What a small binder needs at one face of a cytochrome P460 domain

Let us begin with two sequences. The target is a cytochrome P460 domain-containing protein from Verrucomicrobiaceae, possibly one domain of it: MKSLLLALSGLCALFASCAGPTCWSGGIPLRDIEERARTQAVVDFGDTSNAQVFRGLAHPDAQKATYESQVKKGGWKEIEGFKFFEEPVDVPRESLDQVFALYADPDSHQAWGPKTKCAGFHPDYAVVWSSGGTRRVLQLCYGCHEWKFFGPGGMLLTDISEKAYFGPLTRKWLKKPR
The binder is a designed miniprotein of 73 residues, which starts out like this: MTPGTIYDARLYPDESSRAKPEQRLKAVVLSDDDATATFQNVDTGETFEVPLPYALFAEYDGKRYFILLEPVD

Folding the sequences together gives this model.
Amino acid sequence: MKSLLLALSGLCALFASCAGPTCWSGGIPLRDIEERARTQAVVDFGDTSNAQVFRGLAHPDAQKATYESQVKKGGWKEIEGFKFFEEPVDVPRESLDQVFALYADPDSHQAWGPKTKCAGFHPDYAVVWSSGGTRRVLQLCYGCHEWKFFGPGGMLLTDISEKAYFGPLTRKWLKKPR
Amino acid sequence: MTPGTIYDARLYPDESSRAKPEQRLKAVVLSDDDATATFQNVDTGETFEVPLPYALFAEYDGKRYFILLEPVD
């Protein structure tokens, strides 16, 4: 009986990469300002049909030796301040369309808040596209449950809600690395 | 944003998940013209601007901050 409960508790803990009350801002909803920003960011997506996905290098603090080896090897480029492998990831168009739809859902966002358990923002993926001749970037950090959108208005940072994070985003569309 | 609304503004040196606010202040909205919201620090009277719509950064006291605004009811 106790061993089964411990095993189930262990499985539940694996879904909380930032365990504790401050893992992902504690569920603070978007306010009028952040919701206005999210709404405009979705408008600023423009035409997403040329989007490509790039896989981030290893975390420079949590996986330092791997990161340093990857940097030395080359075959990476910088996208909005972080390093990504140059070769795009093969992601089905339907999956990528679902990622964009997920971002457009206001329930996928929570207000950014400080976190105590993540090693700092480090994107696992960047989605990169152009619309009207200018670049858009969506970076996803699964360790911190955060995403950054870079568009005409600059950068928008929100937390990925529990609903969005523990759904198909991380399990199907843009699977957690390794 | 409606003029007269008061926010608890937290000013961070950057958007790092481990960043802590360097400053916290109460800011009242003076104006919002869809491109820029103008705020005033309630305690000092100092004004500052927040570019819209993303409302993520402010120049305050000669320095650029990542800003979080929480309404005060």

Where do they meet? On the target, the site combines a helix running from Asp32 to Asp44, strand residues Lys148, Phe149 and Met155 to Leu157, and loops around Arg31, Trp112, Pro114 to Phe121 and Gly151 to Gly154. It offers greasy patches, charges of both signs and exposed backbone.

The structures and the binding outcomes here are all computed, and however plausible they look, nobody has measured them. Each trial is compared with the template, meaning the best design so far. A swap predicted to improve binding joins the template; any other is dropped.

Does Leu56Gln favour or disfavour binding to the target? It is predicted to favour it, plainly, so Gln56 joins the template. Position 56 is in a binder loop. Leu56 rests on the target's Met155 and Leu156. Gln56 keeps Leu156, and its side chain adds a hydrogen bond to the backbone of Leu157. A likely reason is that a polar side chain can satisfy the strand's backbone, which leucine cannot.

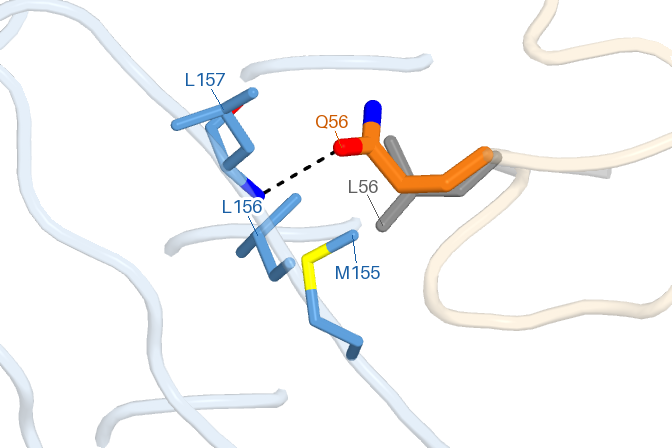
Leu56Gln beside the target's Met155, Leu156 and Leu157, with the old side chain gray, the new one orange and the target's residues blue. The close-ups each come from a single predicted structure, whose polar contacts are dashed; some don't hold up in repeat predictions, and the text doesn't count them.

What is the binding consequence of Asp34Gln + Phe57Ile? Decline, and a large one by prediction; the template stays. In the binder, Asp34 forms a salt bridge with the target's Arg36, and Phe57 lies against Met155. Neither Gln34 nor Ile57 holds a steady contact. Losing a charge pair and an aromatic contact could each plausibly cost binding, but this trial cannot divide the blame.

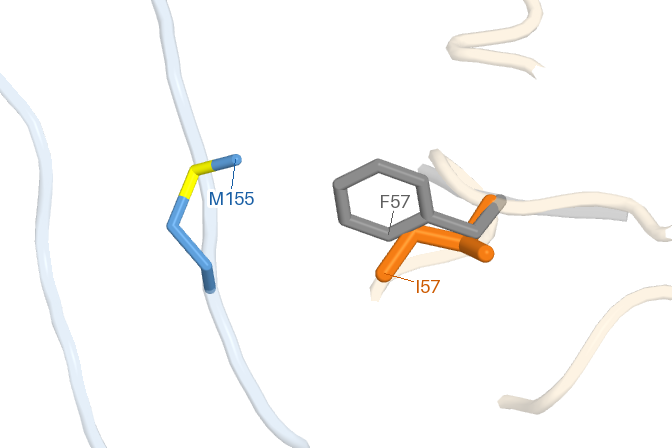
Phe57Ile beside the target's Met155.

Does Ser17Asp + Ala55Val reduce binding? Yes, it is predicted to reduce it, and the template is kept. Yet Asp17 gains a good deal: a salt bridge with the target's Lys115 and hydrogen bonds to Trp112 and the backbone of Phe121. It also sits near Glu146, and two negative charges repel, which may be part of the cost. Val55 still touches Ile33, as Ala55 does. Elsewhere the binder's Tyr12, Glu15 and Tyr54 lose contacts with Trp112, Lys148 and Met155.

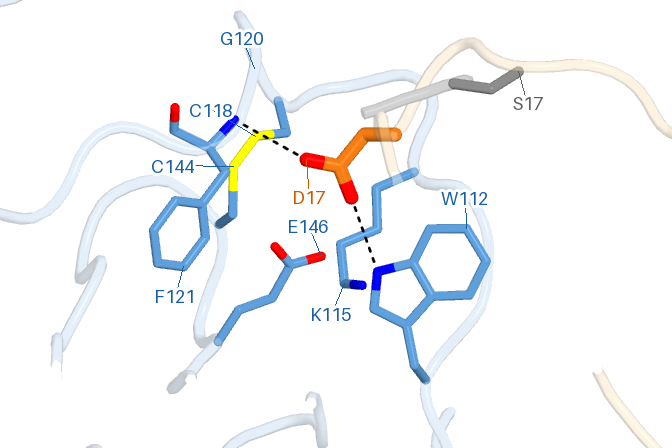
Ser17Asp among the target's Trp112, Lys115, Phe121 and Glu146.

Which should bind more strongly, Arg18Lys + Ala55Gly or the template? Neither; the prediction is about equal, and the template stays as it is. Arg18, in a loop, only grazes the target's Pro114, Lys115 and Cys118. Lys18 hydrogen-bonds to the backbone of Cys118 and settles against Ala119, while Gly55 gives up the contact with Ile33. Perhaps a small gain offsets a small loss; at least the positive charge at 18 is preserved.

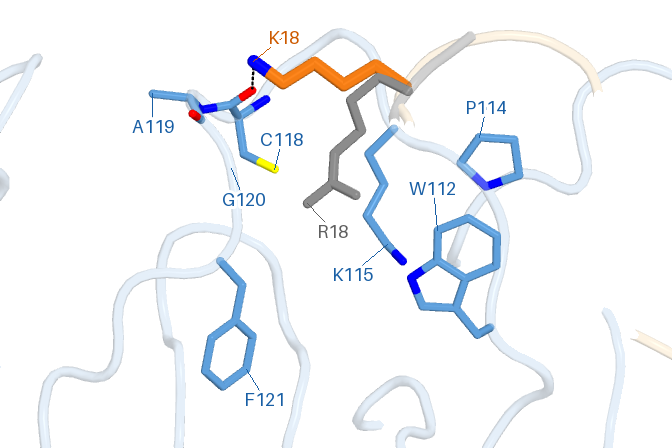
Arg18Lys near the target's Pro114, Lys115, Cys118 and Ala119.

How would you rate Arg18Asp + Pro53Ser? Harmful, most likely, and by a wide margin, so it is not carried forward. Asp18 does no more than brush the target's Lys115. Pro53 leans on Gln40, whereas Ser53 makes only slight contact with Ala37 and Gly153. The lost contacts are too modest to explain so large a predicted drop. Reversing the charge at 18 may contribute, but the two swaps came together.

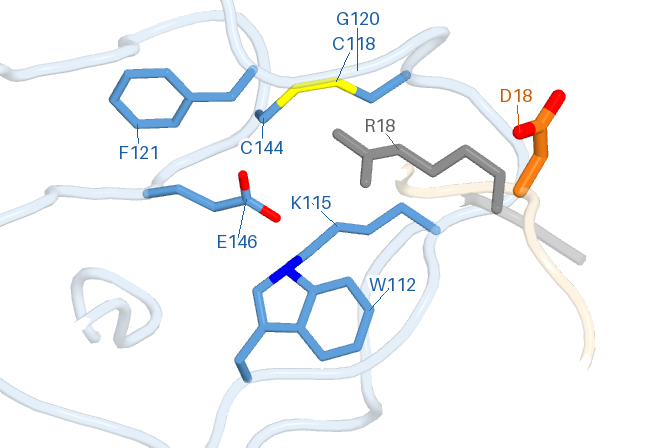
Arg18Asp near the target's Lys115, Cys118 and Glu146.

Before Gln56Lys goes on the order sheet, does it hurt binding? Yes, binding is expected to suffer, and Gln56 stays in the template. Lys56 gains a salt bridge with the target's Glu34 and still touches Leu156, but the hydrogen bond to the backbone of Leu157 is gone. The inference is that the new charge pair does not repay that loss.

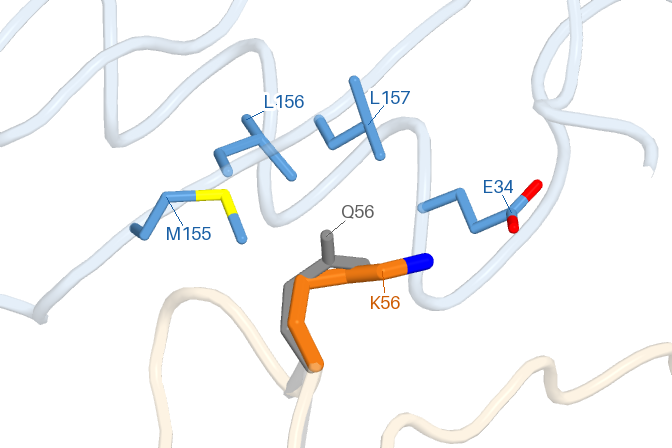
Gln56Lys beside the target's Glu34, Leu156 and Leu157.

Does Arg10Glu + Ser16Asn favour binding? It is predicted to, plainly, and both swaps enter the template. Residue 10 has no steady target contact before or after. Ser16 has none either, but Asn16 rests on the target's Phe121, pairs with it backbone to backbone, and hydrogen-bonds to Lys148. Arg18 also reaches Gly120, though Glu15 loses touch with Lys148 and Leu157. The contacts point towards Asn16, whose side chain offers more polar reach than serine's, but no trial separates the pair.

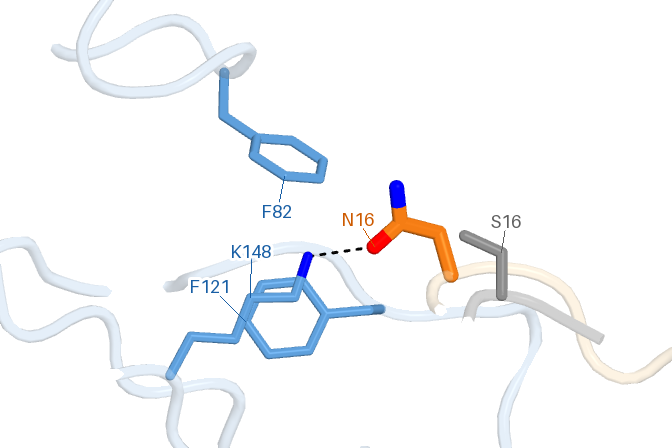
Ser16Asn near the target's Phe121 and Lys148.

A verdict on Tyr12Phe + Phe66Leu? Decline, by prediction, and the template is unchanged. Phe12 keeps the target's Trp112 and adds Pro114. Leu66 keeps Trp112 but loses Leu157. Meanwhile Asn16 lets go of Phe121 and Lys148. A smaller, non-aromatic side chain at 66 may fill the space less well, but is it the culprit? Hold that question until Phe12 is seen by itself.

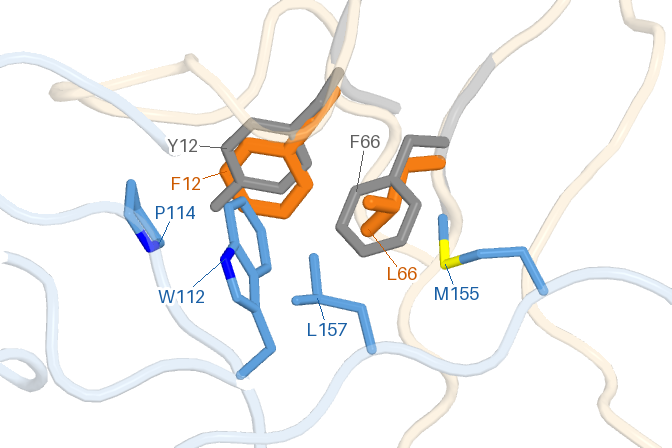
Tyr12Phe and Phe66Leu around the target's Trp112, Pro114 and Leu157.

Does Tyr54Leu reduce binding? Yes, and the predicted loss is large; Tyr54 stays. This loop tyrosine touches the target's Gln40, Ala41, Phe149, Gly153, Gly154, Met155 and Leu156, and hydrogen-bonds to Asp44. Leu54 keeps the last four of those neighbours and adds Ala37, but loses the rest, including the hydrogen bond. Leucine has neither the ring nor the hydroxyl, which probably accounts for much of the loss.

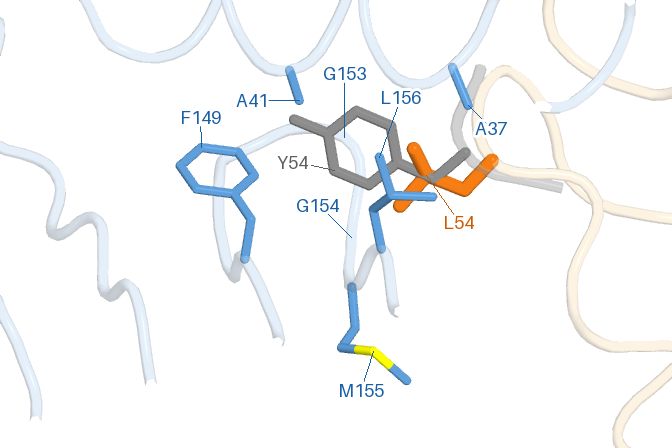
Tyr54Leu beside the target's Ala41, Phe149, Gly153, Met155 and Leu156.

Set Glu15Ile + Leu68Glu against the template: which binds more strongly? The template, by a wide predicted margin, so the pair is dropped. Glu15 lies against the target's Met155, and Leu68 lightly touches Arg31 and Trp112. The model cannot place either replacement reliably, so the contacts offer no detailed explanation, nor can the two swaps be told apart.

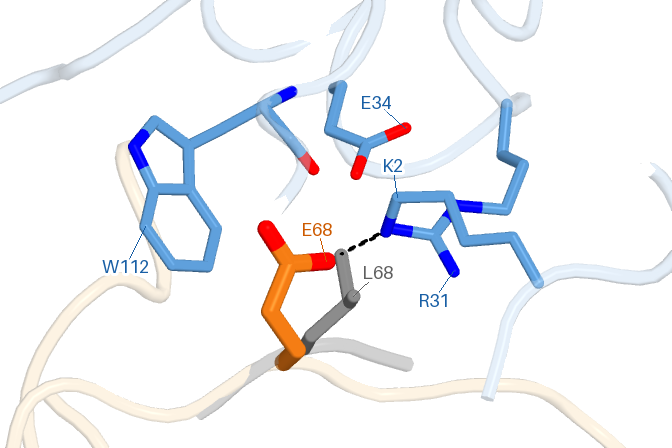
Leu68Glu near the target's Arg31, Glu34 and Trp112.

How does Tyr54Lys rate? Harmful, most likely, and severely; the template keeps its tyrosine. Lys54 has no dependable modelled position, so its own contacts cannot be read. What is forfeited is clearer: an aromatic ring among mostly nonpolar neighbours. A flexible charged chain is probably a poor substitute there.

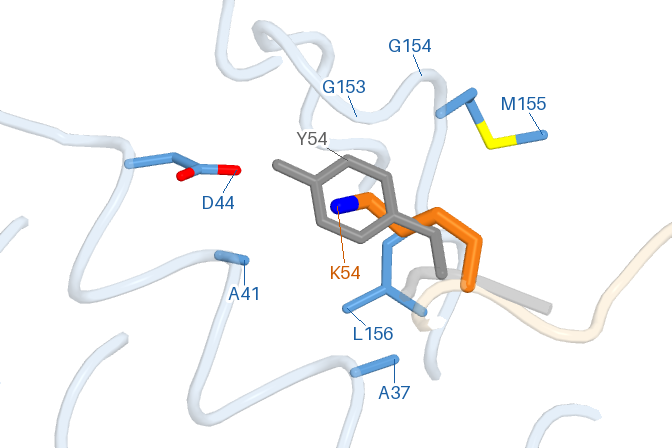
Tyr54Lys near the target's Ala41, Asp44, Met155 and Leu156.

Would you order Tyr12Thr + Gln56Val, or does it hurt? It hurts, badly, according to the prediction, and the template stands. Thr12 still touches the target's Trp112, and Val56 still touches Leu156 but cannot make glutamine's hydrogen bond to the backbone of Leu157. Arg18 also loses a salt bridge with Glu146. The missing hydrogen bond may matter, as may the missing ring at 12; the pair does not say which matters more.

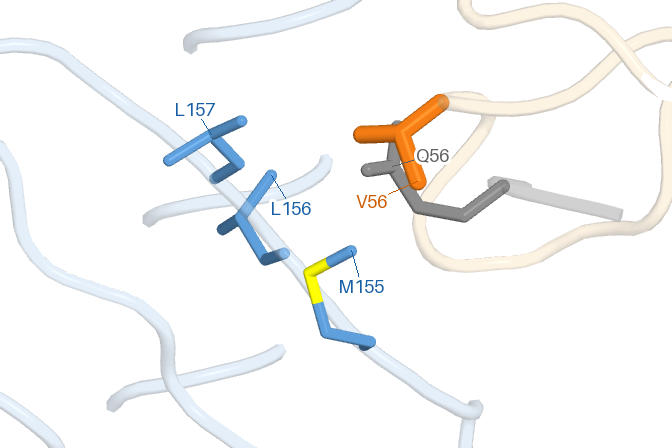
Gln56Val beside the target's Met155, Leu156 and Leu157.

Does Tyr12Trp favour or disfavour binding? Neither, as far as the prediction can tell, and the template is unchanged. Trp12 stays on the target's Trp112 and adds Pro114. Glu15 gains Lys148 and Leu157, while Asn16 loses Phe121 and Lys148. One aromatic ring replaces another, and the gains and losses may simply balance.

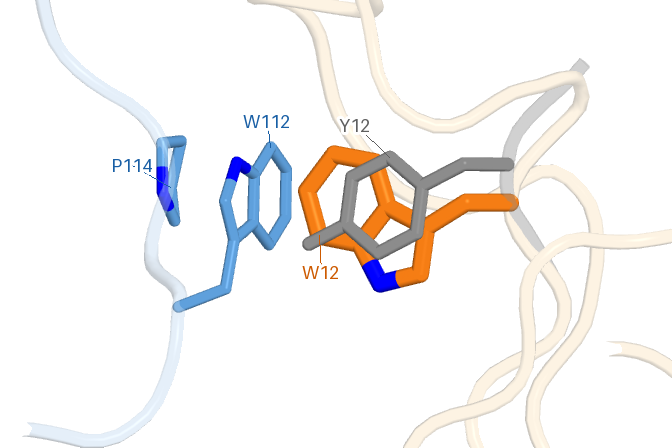
Tyr12Trp beside the target's Trp112 and Pro114.

And Tyr12Phe alone? None: binding is predicted to be about the same, and Tyr12 remains. Phe12 touches the target's Trp112 and Pro114, so the hydroxyl seems dispensable. Now return to the question we held. Since Phe12 alone costs nothing noticeable, the earlier decline most likely comes from Phe66Leu.

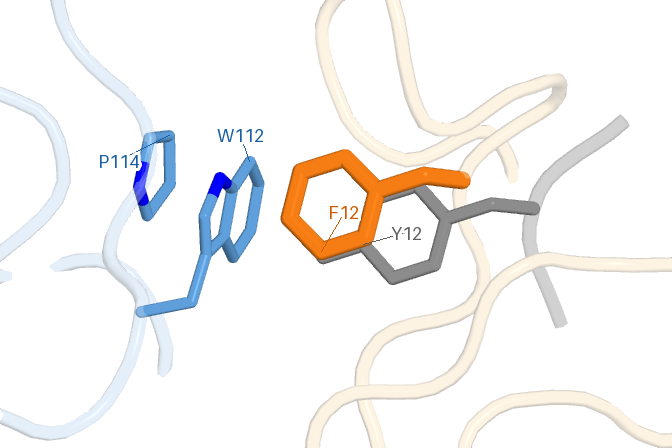
Tyr12Phe beside the target's Trp112 and Pro114.

Does Glu70Met reduce binding? No, it is predicted to increase it, plainly, and Met70 joins the template. This may surprise you, because Glu70 has a salt bridge with the target's Arg31, and Met70 merely lies against that arginine. Arginine's side chain has a long hydrocarbon stretch, which methionine may suit. Tyr7 also gains contact and a hydrogen bond with the target's Asp32, though Asn16 loses hydrogen bonds. The contacts do not fully settle why the trade pays.

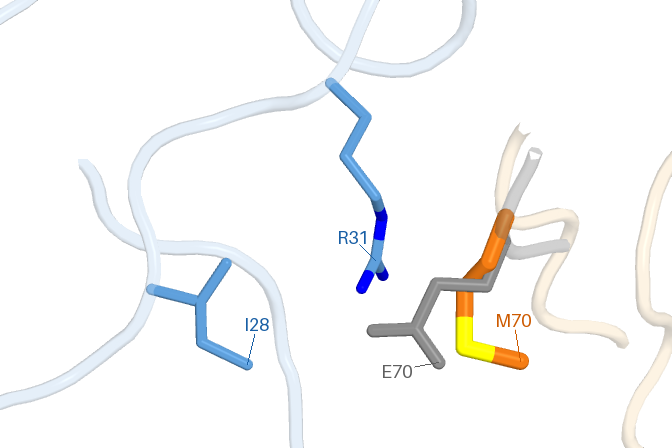
Glu70Met near the target's Ile28 and Arg31.

Which is stronger, Phe57Asp or the template? The template, by far, on the computed ranking, so Phe57 stays. Phe57 rests on the target's Met155; Asp57 has no lasting contact. A charged side chain is a poor partner for a nonpolar methionine, which fits the loss. Tyr7 also gives up its contacts with the target's Asp32.

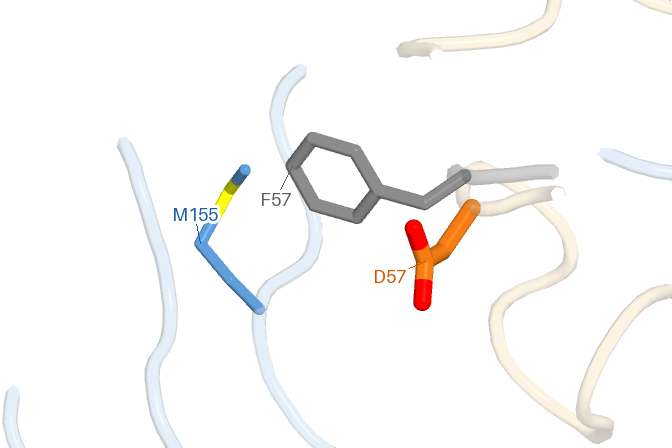
Phe57Asp beside the target's Met155.

How does Tyr54Lys + Phe66His rate? Harmful, most likely, and heavily so; the template survives. Neither new side chain can be positioned with confidence. Lys54 alone already brings a large predicted loss, so this trial says little about His66. The template's Phe66 touches the target's Trp112 and Leu157.

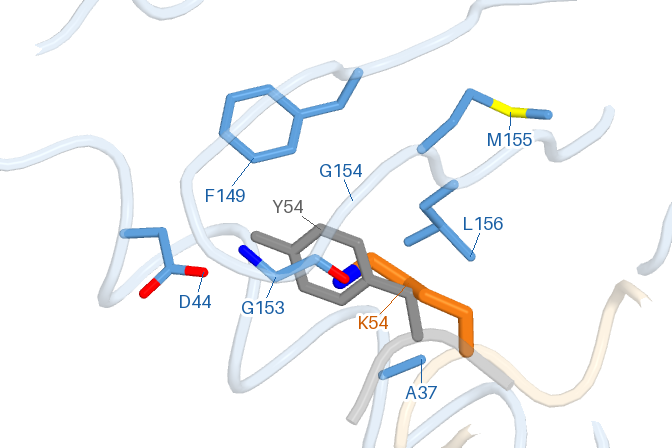
Tyr54Lys near the target's Asp44, Phe149, Met155 and Leu156.

The overall best is therefore the start with Leu56Gln + Arg10Glu + Ser16Asn + Glu70Met, predicted to bind far more strongly than the start: MTPGTIYDAELYPDENSRAKPEQRLKAVVLSDDDATATFQNVDTGETFEVPLPYAQFAEYDGKRYFILLMPVD

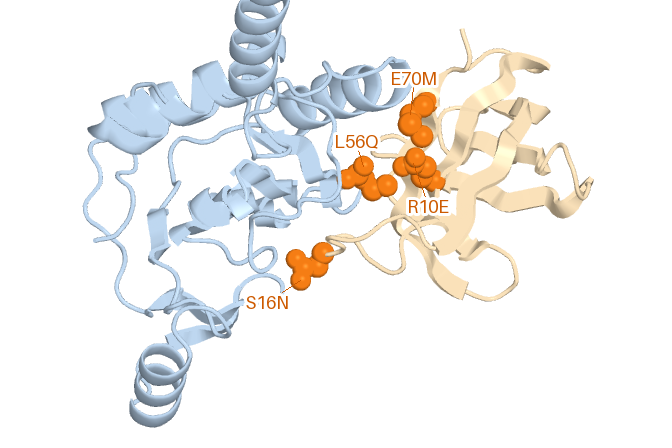
The whole final complex, target pale blue and binder pale orange, with the side chains that differ from the start as orange spheres.

So what does this target want from a binder? The predictions favor a tyrosine at 54, set among the helix, the glycine loop and the strand; leucine and lysine both fail badly there. They favor phenylalanine at 57 against Met155, since aspartate alone, and isoleucine alongside another swap, fare far worse. Phenylalanine at 66 also looks preferable to leucine, while histidine remains untested by itself.

At 56, glutamine is preferred over leucine and lysine, apparently because it bonds to the strand's backbone while touching Leu156. At 12, facing Trp112, any of the three aromatic residues serves; threonine appears only in a failed pair. At 70, methionine against Arg31 is favored over a glutamate salt bridge, so a charge pair is not automatically the better choice.

Other lessons stay tentative. Asparagine at 16 looks helpful near Phe121, but it arrived with Glu10. Position 18 tolerates lysine, and aspartate there belongs to a poor pair, so keeping the positive charge is the cautious choice. It is also prudent to avoid a new negative charge at 17, near Glu146, and to keep Glu15, Asp34 and Leu68, whose replacements failed only in company.